# A nanobody against a helix and strand of an actinomycete thioredoxin

A valine lay exposed midway along a helix, a greasy spot among lysine, arginine and aspartate side chains. That helix and the adjacent strands formed the site studied here, on a thioredoxin family protein from Actinomycetes. The binder was a nanobody. All structures and outcomes below came from computational prediction, and none was measured experimentally.

Target sequence: MTRQRRQIILLTQADCALCDHAKRVLVRVAADHPLAVEEIGLDTPAGRDLAVRHGVLFAPGVLLDGTPFGYGRLSEKKLRKALTRHAPPRTHE

Starting nanobody: QVQLQESGGGLVQAGGSLRLSCAASGSNLSNSEMGWYRQAPGKQREFVAISGPNLSFSAGSVKGRFTISRDNAKNTVYLQMNSLEPEDTAVYYCNVYSGSRDYWGQGTQVTVSA

Modelled complex:
Amino acid sequence: MTRQRRQIILLTQADCALCDHAKRVLVRVAADHPLAVEEIGLDTPAGRDLAVRHGVLFAPGVLLDGTPFGYGRLSEKKLRKALTRHAPPRTHE
Amino acid sequence: QVQLQESGGGLVQAGGSLRLSCAASGSNLSNSEMGWYRQAPGKQREFVAISGPNLSFSAGSVKGRFTISRDNAKNTVYLQMNSLEPEDTAVYYCNVYSGSRDYWGQGTQVTVSA
């Protein structure tokens, strides 16, 4: 049975060391948790709209399954903790 | 013991393309992080691209121009470099992270002329 893939939008900008750090964290986490990651630049209309809508103040921004997860330095520990919870996939009822 | 051999470097005009290869030997690396870094004269070694088993990225400075890919059957990672600029001139190093250790190749020179 295929595990449900969690969706991440990574909001990035040019010349951004924290964005490069986030990319390395995501690769490491994806080895253990099925992730689909879309990178969207903050210099694009779509990226700017997402940042405004979700309160992302500076790069990188991370959305998990359509909701804001955080911005700035991505914590591997915090992300793994959020991904190991079992409640969210079945709570739409 | 992991041994890495890079190839594919050379001289190319601005706007051109190159494909770097890095063949790894010594163990099965399909579950390992493999990547590319580069170092220009007088500069620190910098991240270029990384590939894990299920996800890959390029650094922001080369996004849209450089793409990492891997062939697990050949234990090989590739860096496709398009739209090359003189600022991309550097020695490119393959990296494997395995067993909590980093392994590095000897490097391959890429030179981009105006």

Numbering runs sequentially along each chain and follows no antibody scheme. The valine was the target's Val27. In the starting model, the binder's Ile50, Leu55 and Phe57, all in CDR2, gathered around it. Leu55 also reached the target's Leu26, Ala30 and Val37, and Phe57 reached Lys23, Leu26 and Val37.

Around this patch, the binder's Glu33 in CDR1 formed a salt bridge with the target's Arg28, and its Ser58 and Gly60 made backbone hydrogen bonds to Lys23 and Asp20, respectively. From the framework, Phe47 rested against the target's Asp20 and Arg24, and Lys63 against Glu39. Each variant was built from the current lead, initially this starting design, and compared with it.

## The CDR2 loop over the helix

S51D+L55F scored below the current lead. The binder's Ser51 had only grazed the target's Val27, while Leu55 had covered the hydrophobic patch. With a carboxylate at one position and a ring at the other, the model could not place the nanobody reliably, and this variant alone could not separate the two effects.

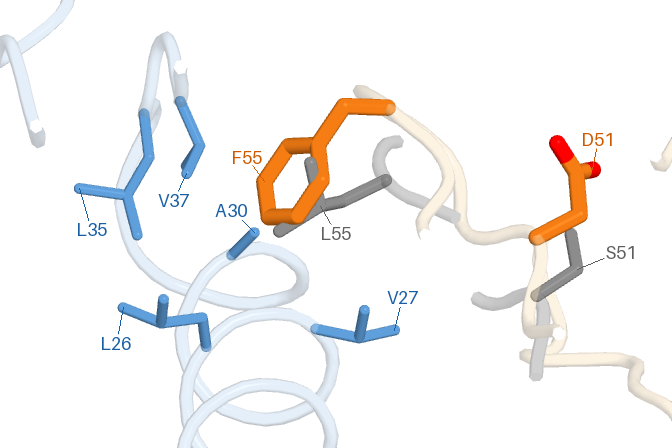
The binder's L55F and S51D changes near the target's Leu26, Val27, Ala30, Leu35 and Val37, with old side chains in gray, new ones in orange and target residues in blue. These views use one predicted model apiece and draw its polar contacts as dashes; the discussion ignores those that don't recur across predictions.

L55F on its own was predicted to be harmful. Phe55 met the same target residues as the leucine had. Elsewhere, the binder's Glu33 came against Val27 and its Lys63 left Glu39. The rigid ring may have fitted the patch less well and nudged the binder aside. Since a pose survived here, Asp51 had probably contributed to its loss in the previous variant.

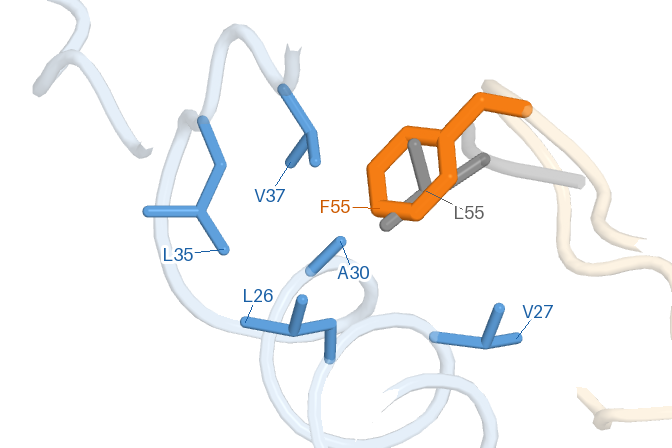
L55F in the binder, with the target's Leu26, Val27, Ala30, Leu35 and Val37.

With G52H, the modelled interface deteriorated sharply. The binder's Gly52 had lain just within reach of the target's Val27, and the histidine variant had no dependable placement. Glycine takes little room and permits unusual backbone angles, so either crowding or a distorted loop could explain the result.

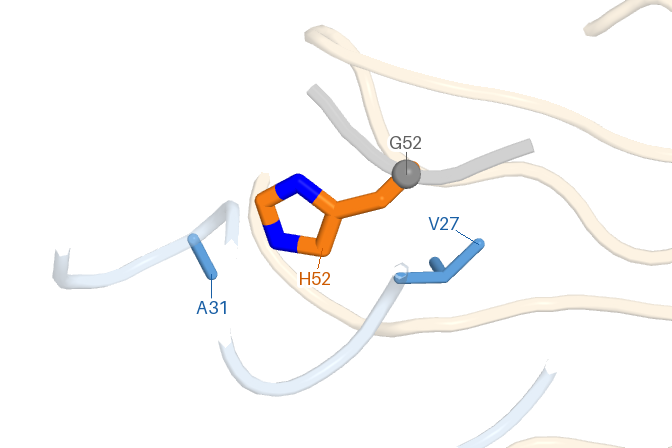
G52H in the binder, beside the target's Val27 and Ala31.

P53V+N54L+L55R scored far below the current lead. The binder's Pro53 had skimmed the target's Ala31, and Asn54 had skimmed Ala30 and Ala31. No trustworthy complex emerged. Putting a charged arginine on the patch that Leu55 had covered was a plausible cause, although the loop had also lost its proline.

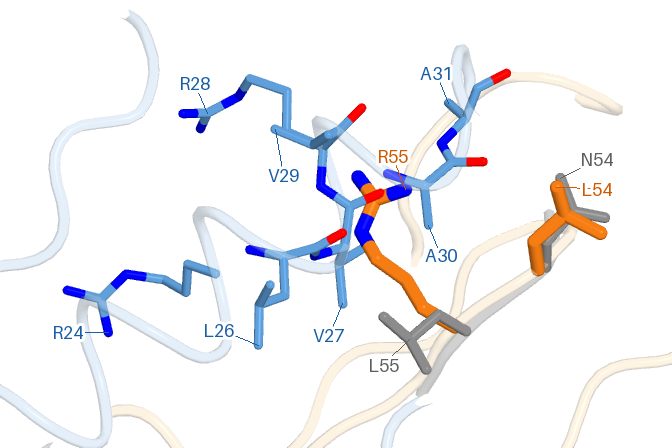
The binder's L55R and N54L changes laid onto the earlier design's pose, along the target's helix from Arg24 to Ala31.

## The residues flanking Val27

E33D was predicted to diminish binding greatly. The binder's Glu33 had paired with the target's Arg28, and with aspartate the docking became uncertain. The charge was the same, but the side chain was one methylene shorter. It may have fallen short of the arginine, leaving an unpaired carboxylate near the nonpolar Val27.

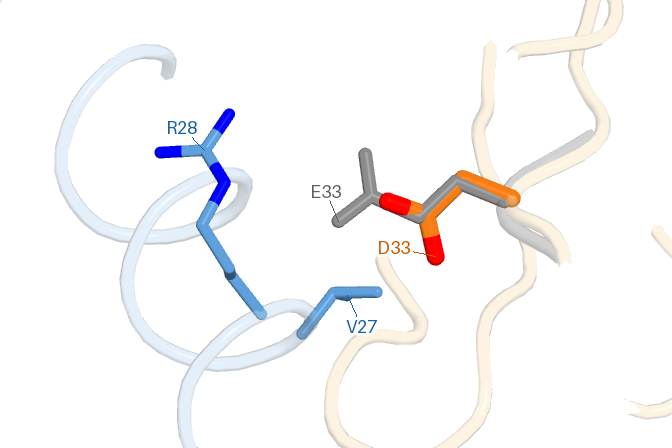
E33D laid onto the earlier design's pose, with the target's Val27 and Arg28.

S58Y was predicted to be harmless, scoring about level with the current lead. The binder's Tyr58 kept the backbone hydrogen bond to the target's Lys23, which suggested that side chain identity mattered little there. The binder's Glu33 gained contact with Val27 and a salt bridge with Arg24, while Lys63 lost Glu39. With no net benefit, the change was not kept.

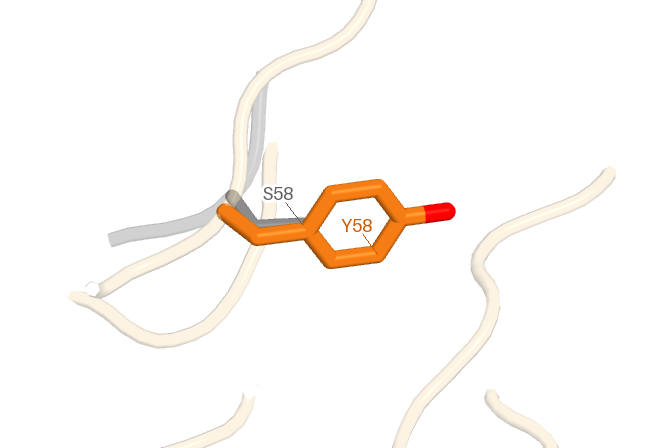
S58Y in the binder, with no target residue close enough to be drawn.

F57R made the modelled interface deteriorate severely. The ring of the binder's Phe57 had bridged helix and strand, lying against the target's Lys23, Leu26, Val27 and Val37. The arginine variant found no convincing pose. A positive charge was probably a poor match for nonpolar surface bordered by a lysine.

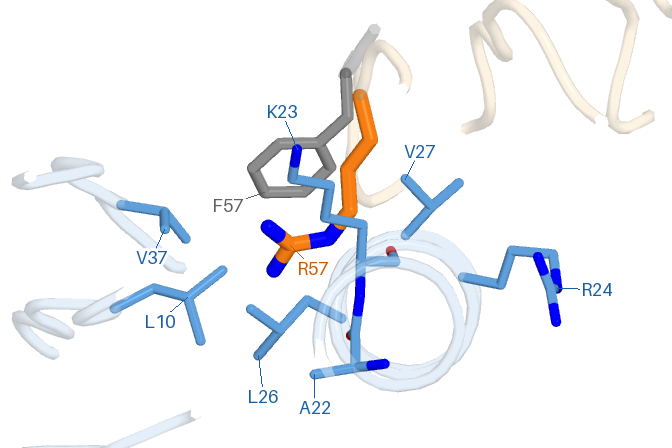
F57R laid onto the earlier design's pose, among target residues including Leu10, Lys23, Leu26, Val27 and Val37.

N54M+F57V was predicted to be very harmful. The binder's Asn54 had been marginal to the interface and Phe57 central, and the variant could not be docked with confidence. Valine kept position 57 hydrophobic but may have been too small to span helix and strand. A contribution from the methionine could not be excluded.

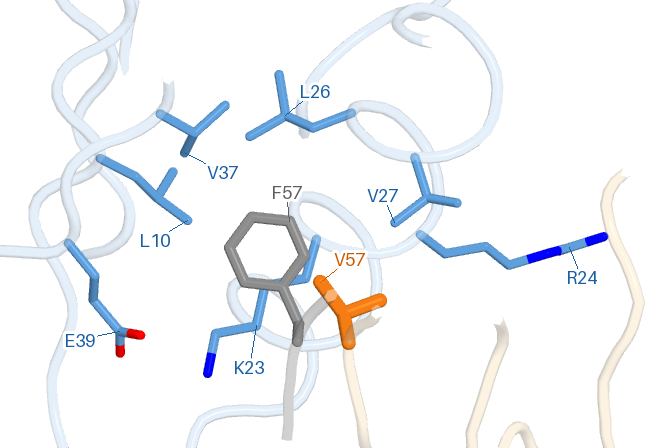
F57V in the binder, with target residues including Leu10, Lys23, Leu26, Val27, Val37 and Glu39.

E33W+P53I+F57Y fell far below the current lead, and its placement was unresolved. It removed the acid that had paired with the target's Arg28, replaced the proline near Ala31 and added a hydroxyl to the ring beside Leu26 and Val37. Any of these might have done the damage, so the result did not rule out tyrosine at binder position 57.

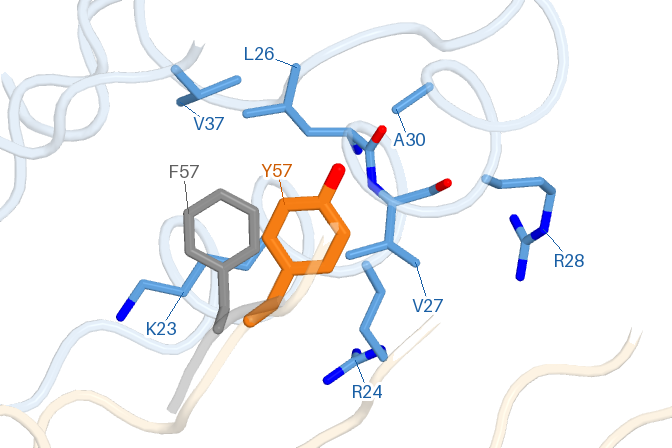
F57Y laid onto the earlier design's pose, with target residues including Lys23, Leu26, Val27 and Val37.

For L55F+F57G, the prediction was greatly diminished binding. The binder's Leu55 and Phe57 had shared the target's Leu26, Val27 and Val37, and no reliable arrangement remained. L55F alone had cost less and kept a pose, so stripping away the side chain at 57 probably accounted for the further loss.

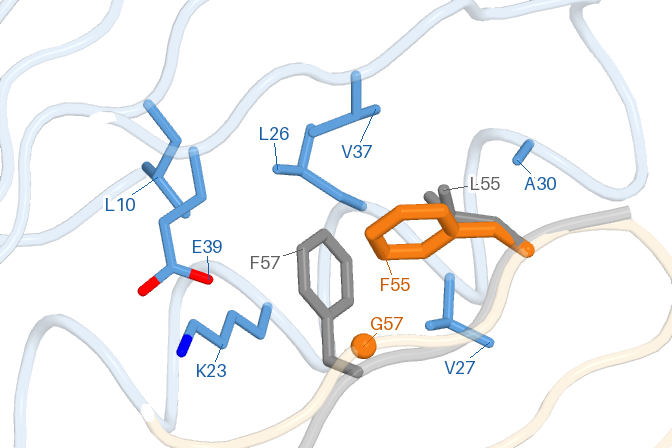
The binder's L55F and F57G changes, with the target's Leu10, Lys23, Leu26, Val27, Ala30, Val37 and Glu39.

Under L55N+S58Y, the modelled interface deteriorated badly, and the model settled on no clear complex. S58Y had been neutral alone, which pointed to Asn55. Asparagine is close to leucine in size, but its amide needs hydrogen bond partners that the target's Leu26, Val27, Ala30 and Val37 side chains could not supply.

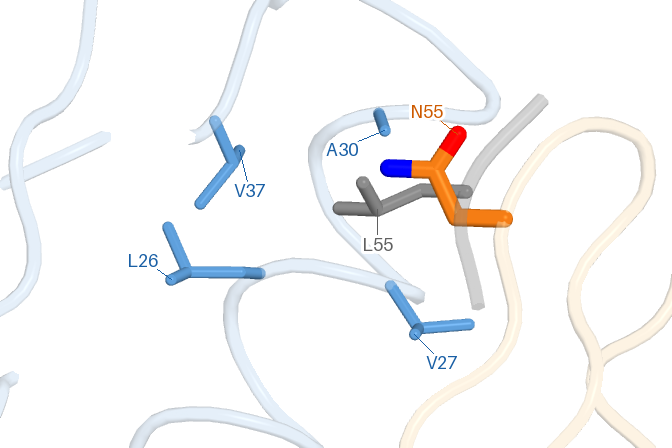
L55N in the binder, facing the target's Leu26, Val27, Ala30 and Val37.

F57W scored about the same as the current lead. The binder's Trp57 retained the phenylalanine's contacts and added a hydrogen bond to the target's Glu39. Elsewhere, binder residues Glu33 and Tyr37 gained contact with Val27 and Asp20, respectively, and Gln44 formed a hydrogen bond to Asp15. Against this, Phe47 left Asp20, Leu55 left Leu26, and Ser58 lost its bond to Lys23. The larger ring seemed to be accommodated through an even trade of contacts, and Phe57 stayed.

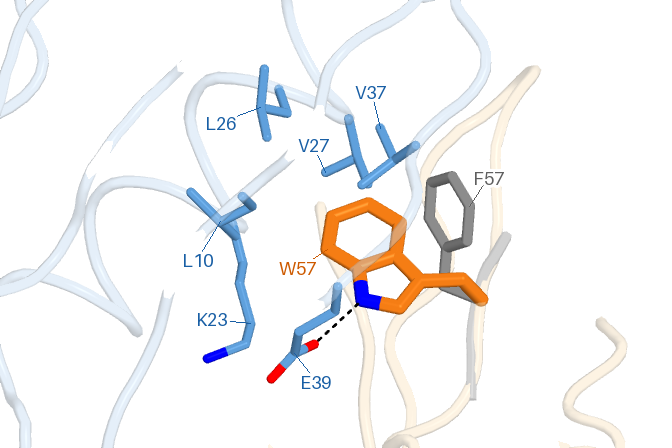
F57W with the old binder laid onto the new pose, beside the target's Leu10, Lys23, Leu26, Val27, Val37 and Glu39.

## CDR1, CDR2 and CDR3 around the helix

N31G+E33I+P53E was predicted to boost binding. The binder's Ile33 gave up the salt bridge and instead lay against the target's Val27 and Arg28. Position 31 had no lasting target contact before or after, and Glu53 lost the proline's faint touch on Ala31. In CDR3, Asp102 gained a salt bridge with the target's Arg24.

Extending the nonpolar cover over Val27 was a reasonable explanation, though no variant isolated the isoleucine. The salt bridge to Arg28 was evidently dispensable in this combination. All three changes were carried forward as the current lead.

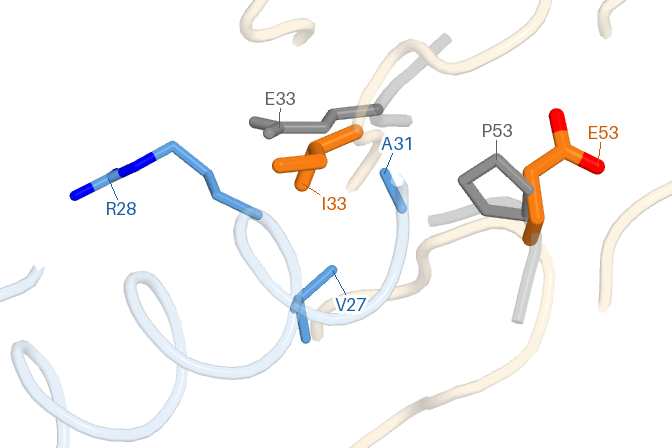
The binder's E33I and P53E changes, with the target's Val27, Arg28 and Ala31.

G52I+L55E was predicted to be strongly harmful. The binder's Gly52 had brushed the target's Val27, and Leu55 had sat on the hydrophobic patch. The variant yielded no credible pose. Bulk at 52 and charge at 55 both echoed earlier losses, and either could have been enough.

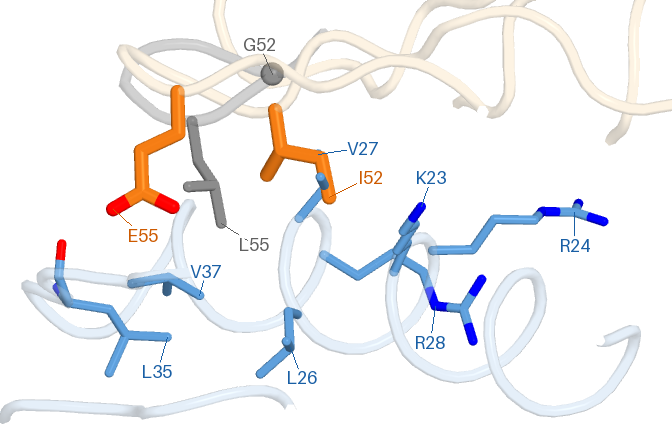
The binder's L55E and G52I changes laid onto the earlier design's pose, near target residues including Leu26, Val27, Leu35 and Val37.

I33L+A59E+D102Y scored far below the current lead, with its position on the target left uncertain. It reshaped the binder side chain that had rested on Val27 and Arg28, put an acid where Ala59 had just reached Lys23, and removed the partner of Arg24. The loss could not be assigned to any one change.

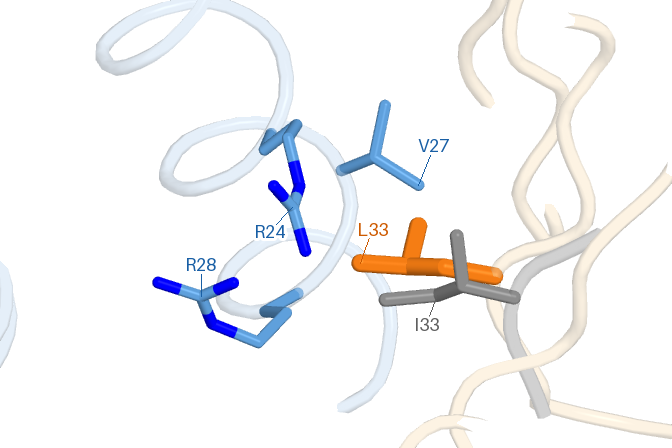
I33L laid onto the earlier design's pose, with the target's Arg24, Val27 and Arg28.

With L55I+S100G, the modelled interface improved. The binder's Ile55 held the target's Val27, Ala30 and Val37, although it lacked the Leu26 contact in this model. Position 100 in CDR3 had no steady contact as either serine or glycine. The binder's Phe47 regained Arg24 and Gly60 regained its backbone hydrogen bond to Asp20, while the Asp102 salt bridge disappeared.

Isoleucine preserved the size and nonpolar character of leucine, and its different branching may have seated the binder better. The glycine might equally have acted through the shape of CDR3. Both changes entered the current lead.

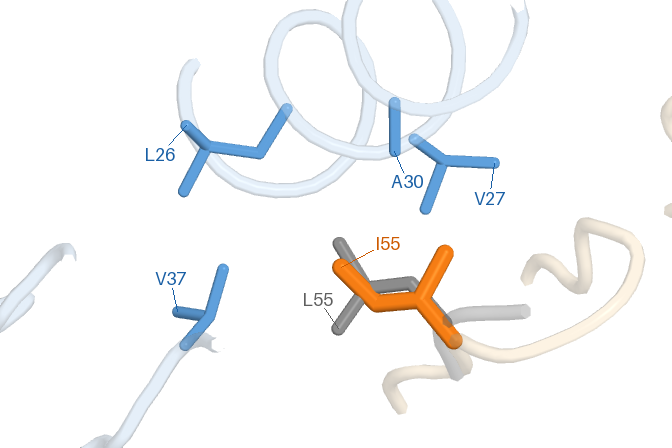
L55I in the binder, with the target's Leu26, Val27, Ala30 and Val37.

Y97K was predicted to be helpful. The binder's Tyr97 in CDR3 had made only glancing contact with the target's Arg28, and Lys97 made no persistent contact at all. The contacts did not explain the gain. This variant became the current lead.

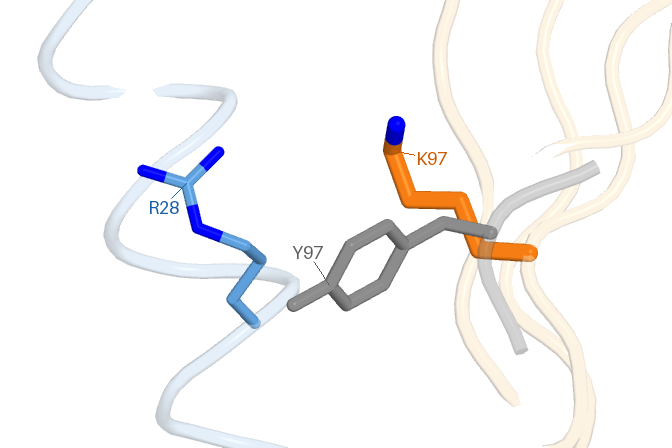
Y97K in the binder, near the target's Arg28.

S51Y scored below the current lead. The binder's Tyr51 merely grazed the target's Val27, as the serine had, so the contacts gave no clear reason. The extra bulk may have disturbed CDR2 without adding useful surface, and Ser51 was retained.

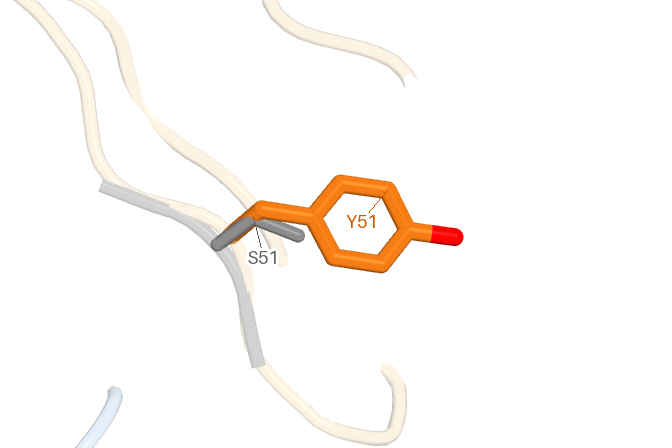
S51Y in the binder, with no target residue near enough to be drawn.

## The whole interface

The best design overall carried N31G+E33I+P53E+L55I+Y97K+S100G. It scored far above the starting nanobody, and its interface was predicted with confidence.

Final nanobody: QVQLQESGGGLVQAGGSLRLSCAASGSNLSGSIMGWYRQAPGKQREFVAISGENISFSAGSVKGRFTISRDNAKNTVYLQMNSLEPEDTAVYYCNVKSGGRDYWGQGTQVTVSA

In its model, the binder's Ile55 reached the target's Leu26 as well as Val27, Ala30 and Val37. Ile50 lay against Arg24 and Val27, and Lys63 formed a salt bridge with Glu39.

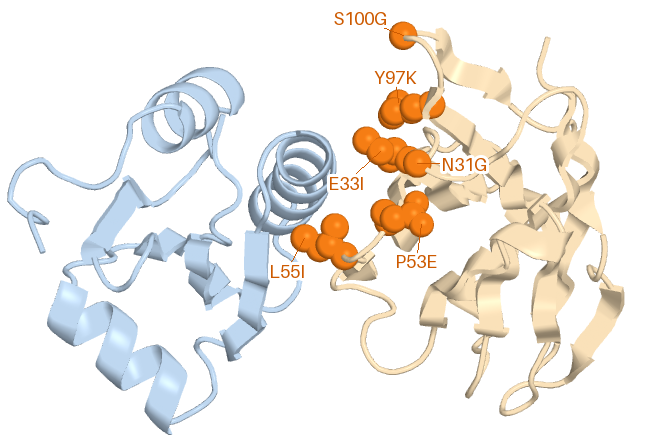
The whole final complex, with the target in pale blue, the binder in pale orange and side chains that differ from the start as orange spheres.

The predictions favored a binder that surrounded the target's Val27 with nonpolar side chains, supplied here by Ile33, Ile50, Ile55 and Phe57. Position 57 suited a large aromatic residue spanning helix and strand, with phenylalanine and tryptophan about equal. Position 55 suited a branched aliphatic residue, and position 33 accepted isoleucine against Val27 and Arg28, although both isoleucines arrived alongside other changes.

At the polar rim, the favored design kept Phe47 against the target's Asp20 and Arg24, backbone hydrogen bonds from Ser58 to Lys23 and Gly60 to Asp20, and Lys63 paired with Glu39. In CDR3 it carried Lys97, for reasons the contacts left open. Small residues were preferred at 51 and 52, with glycine at the latter.

The predictions argued against aspartate at binder position 33, bulk at 51 or 52, phenylalanine at 55 and arginine at 57. Less directly, through combined changes, they also disfavored polar or charged side chains at 55 and small ones at 57.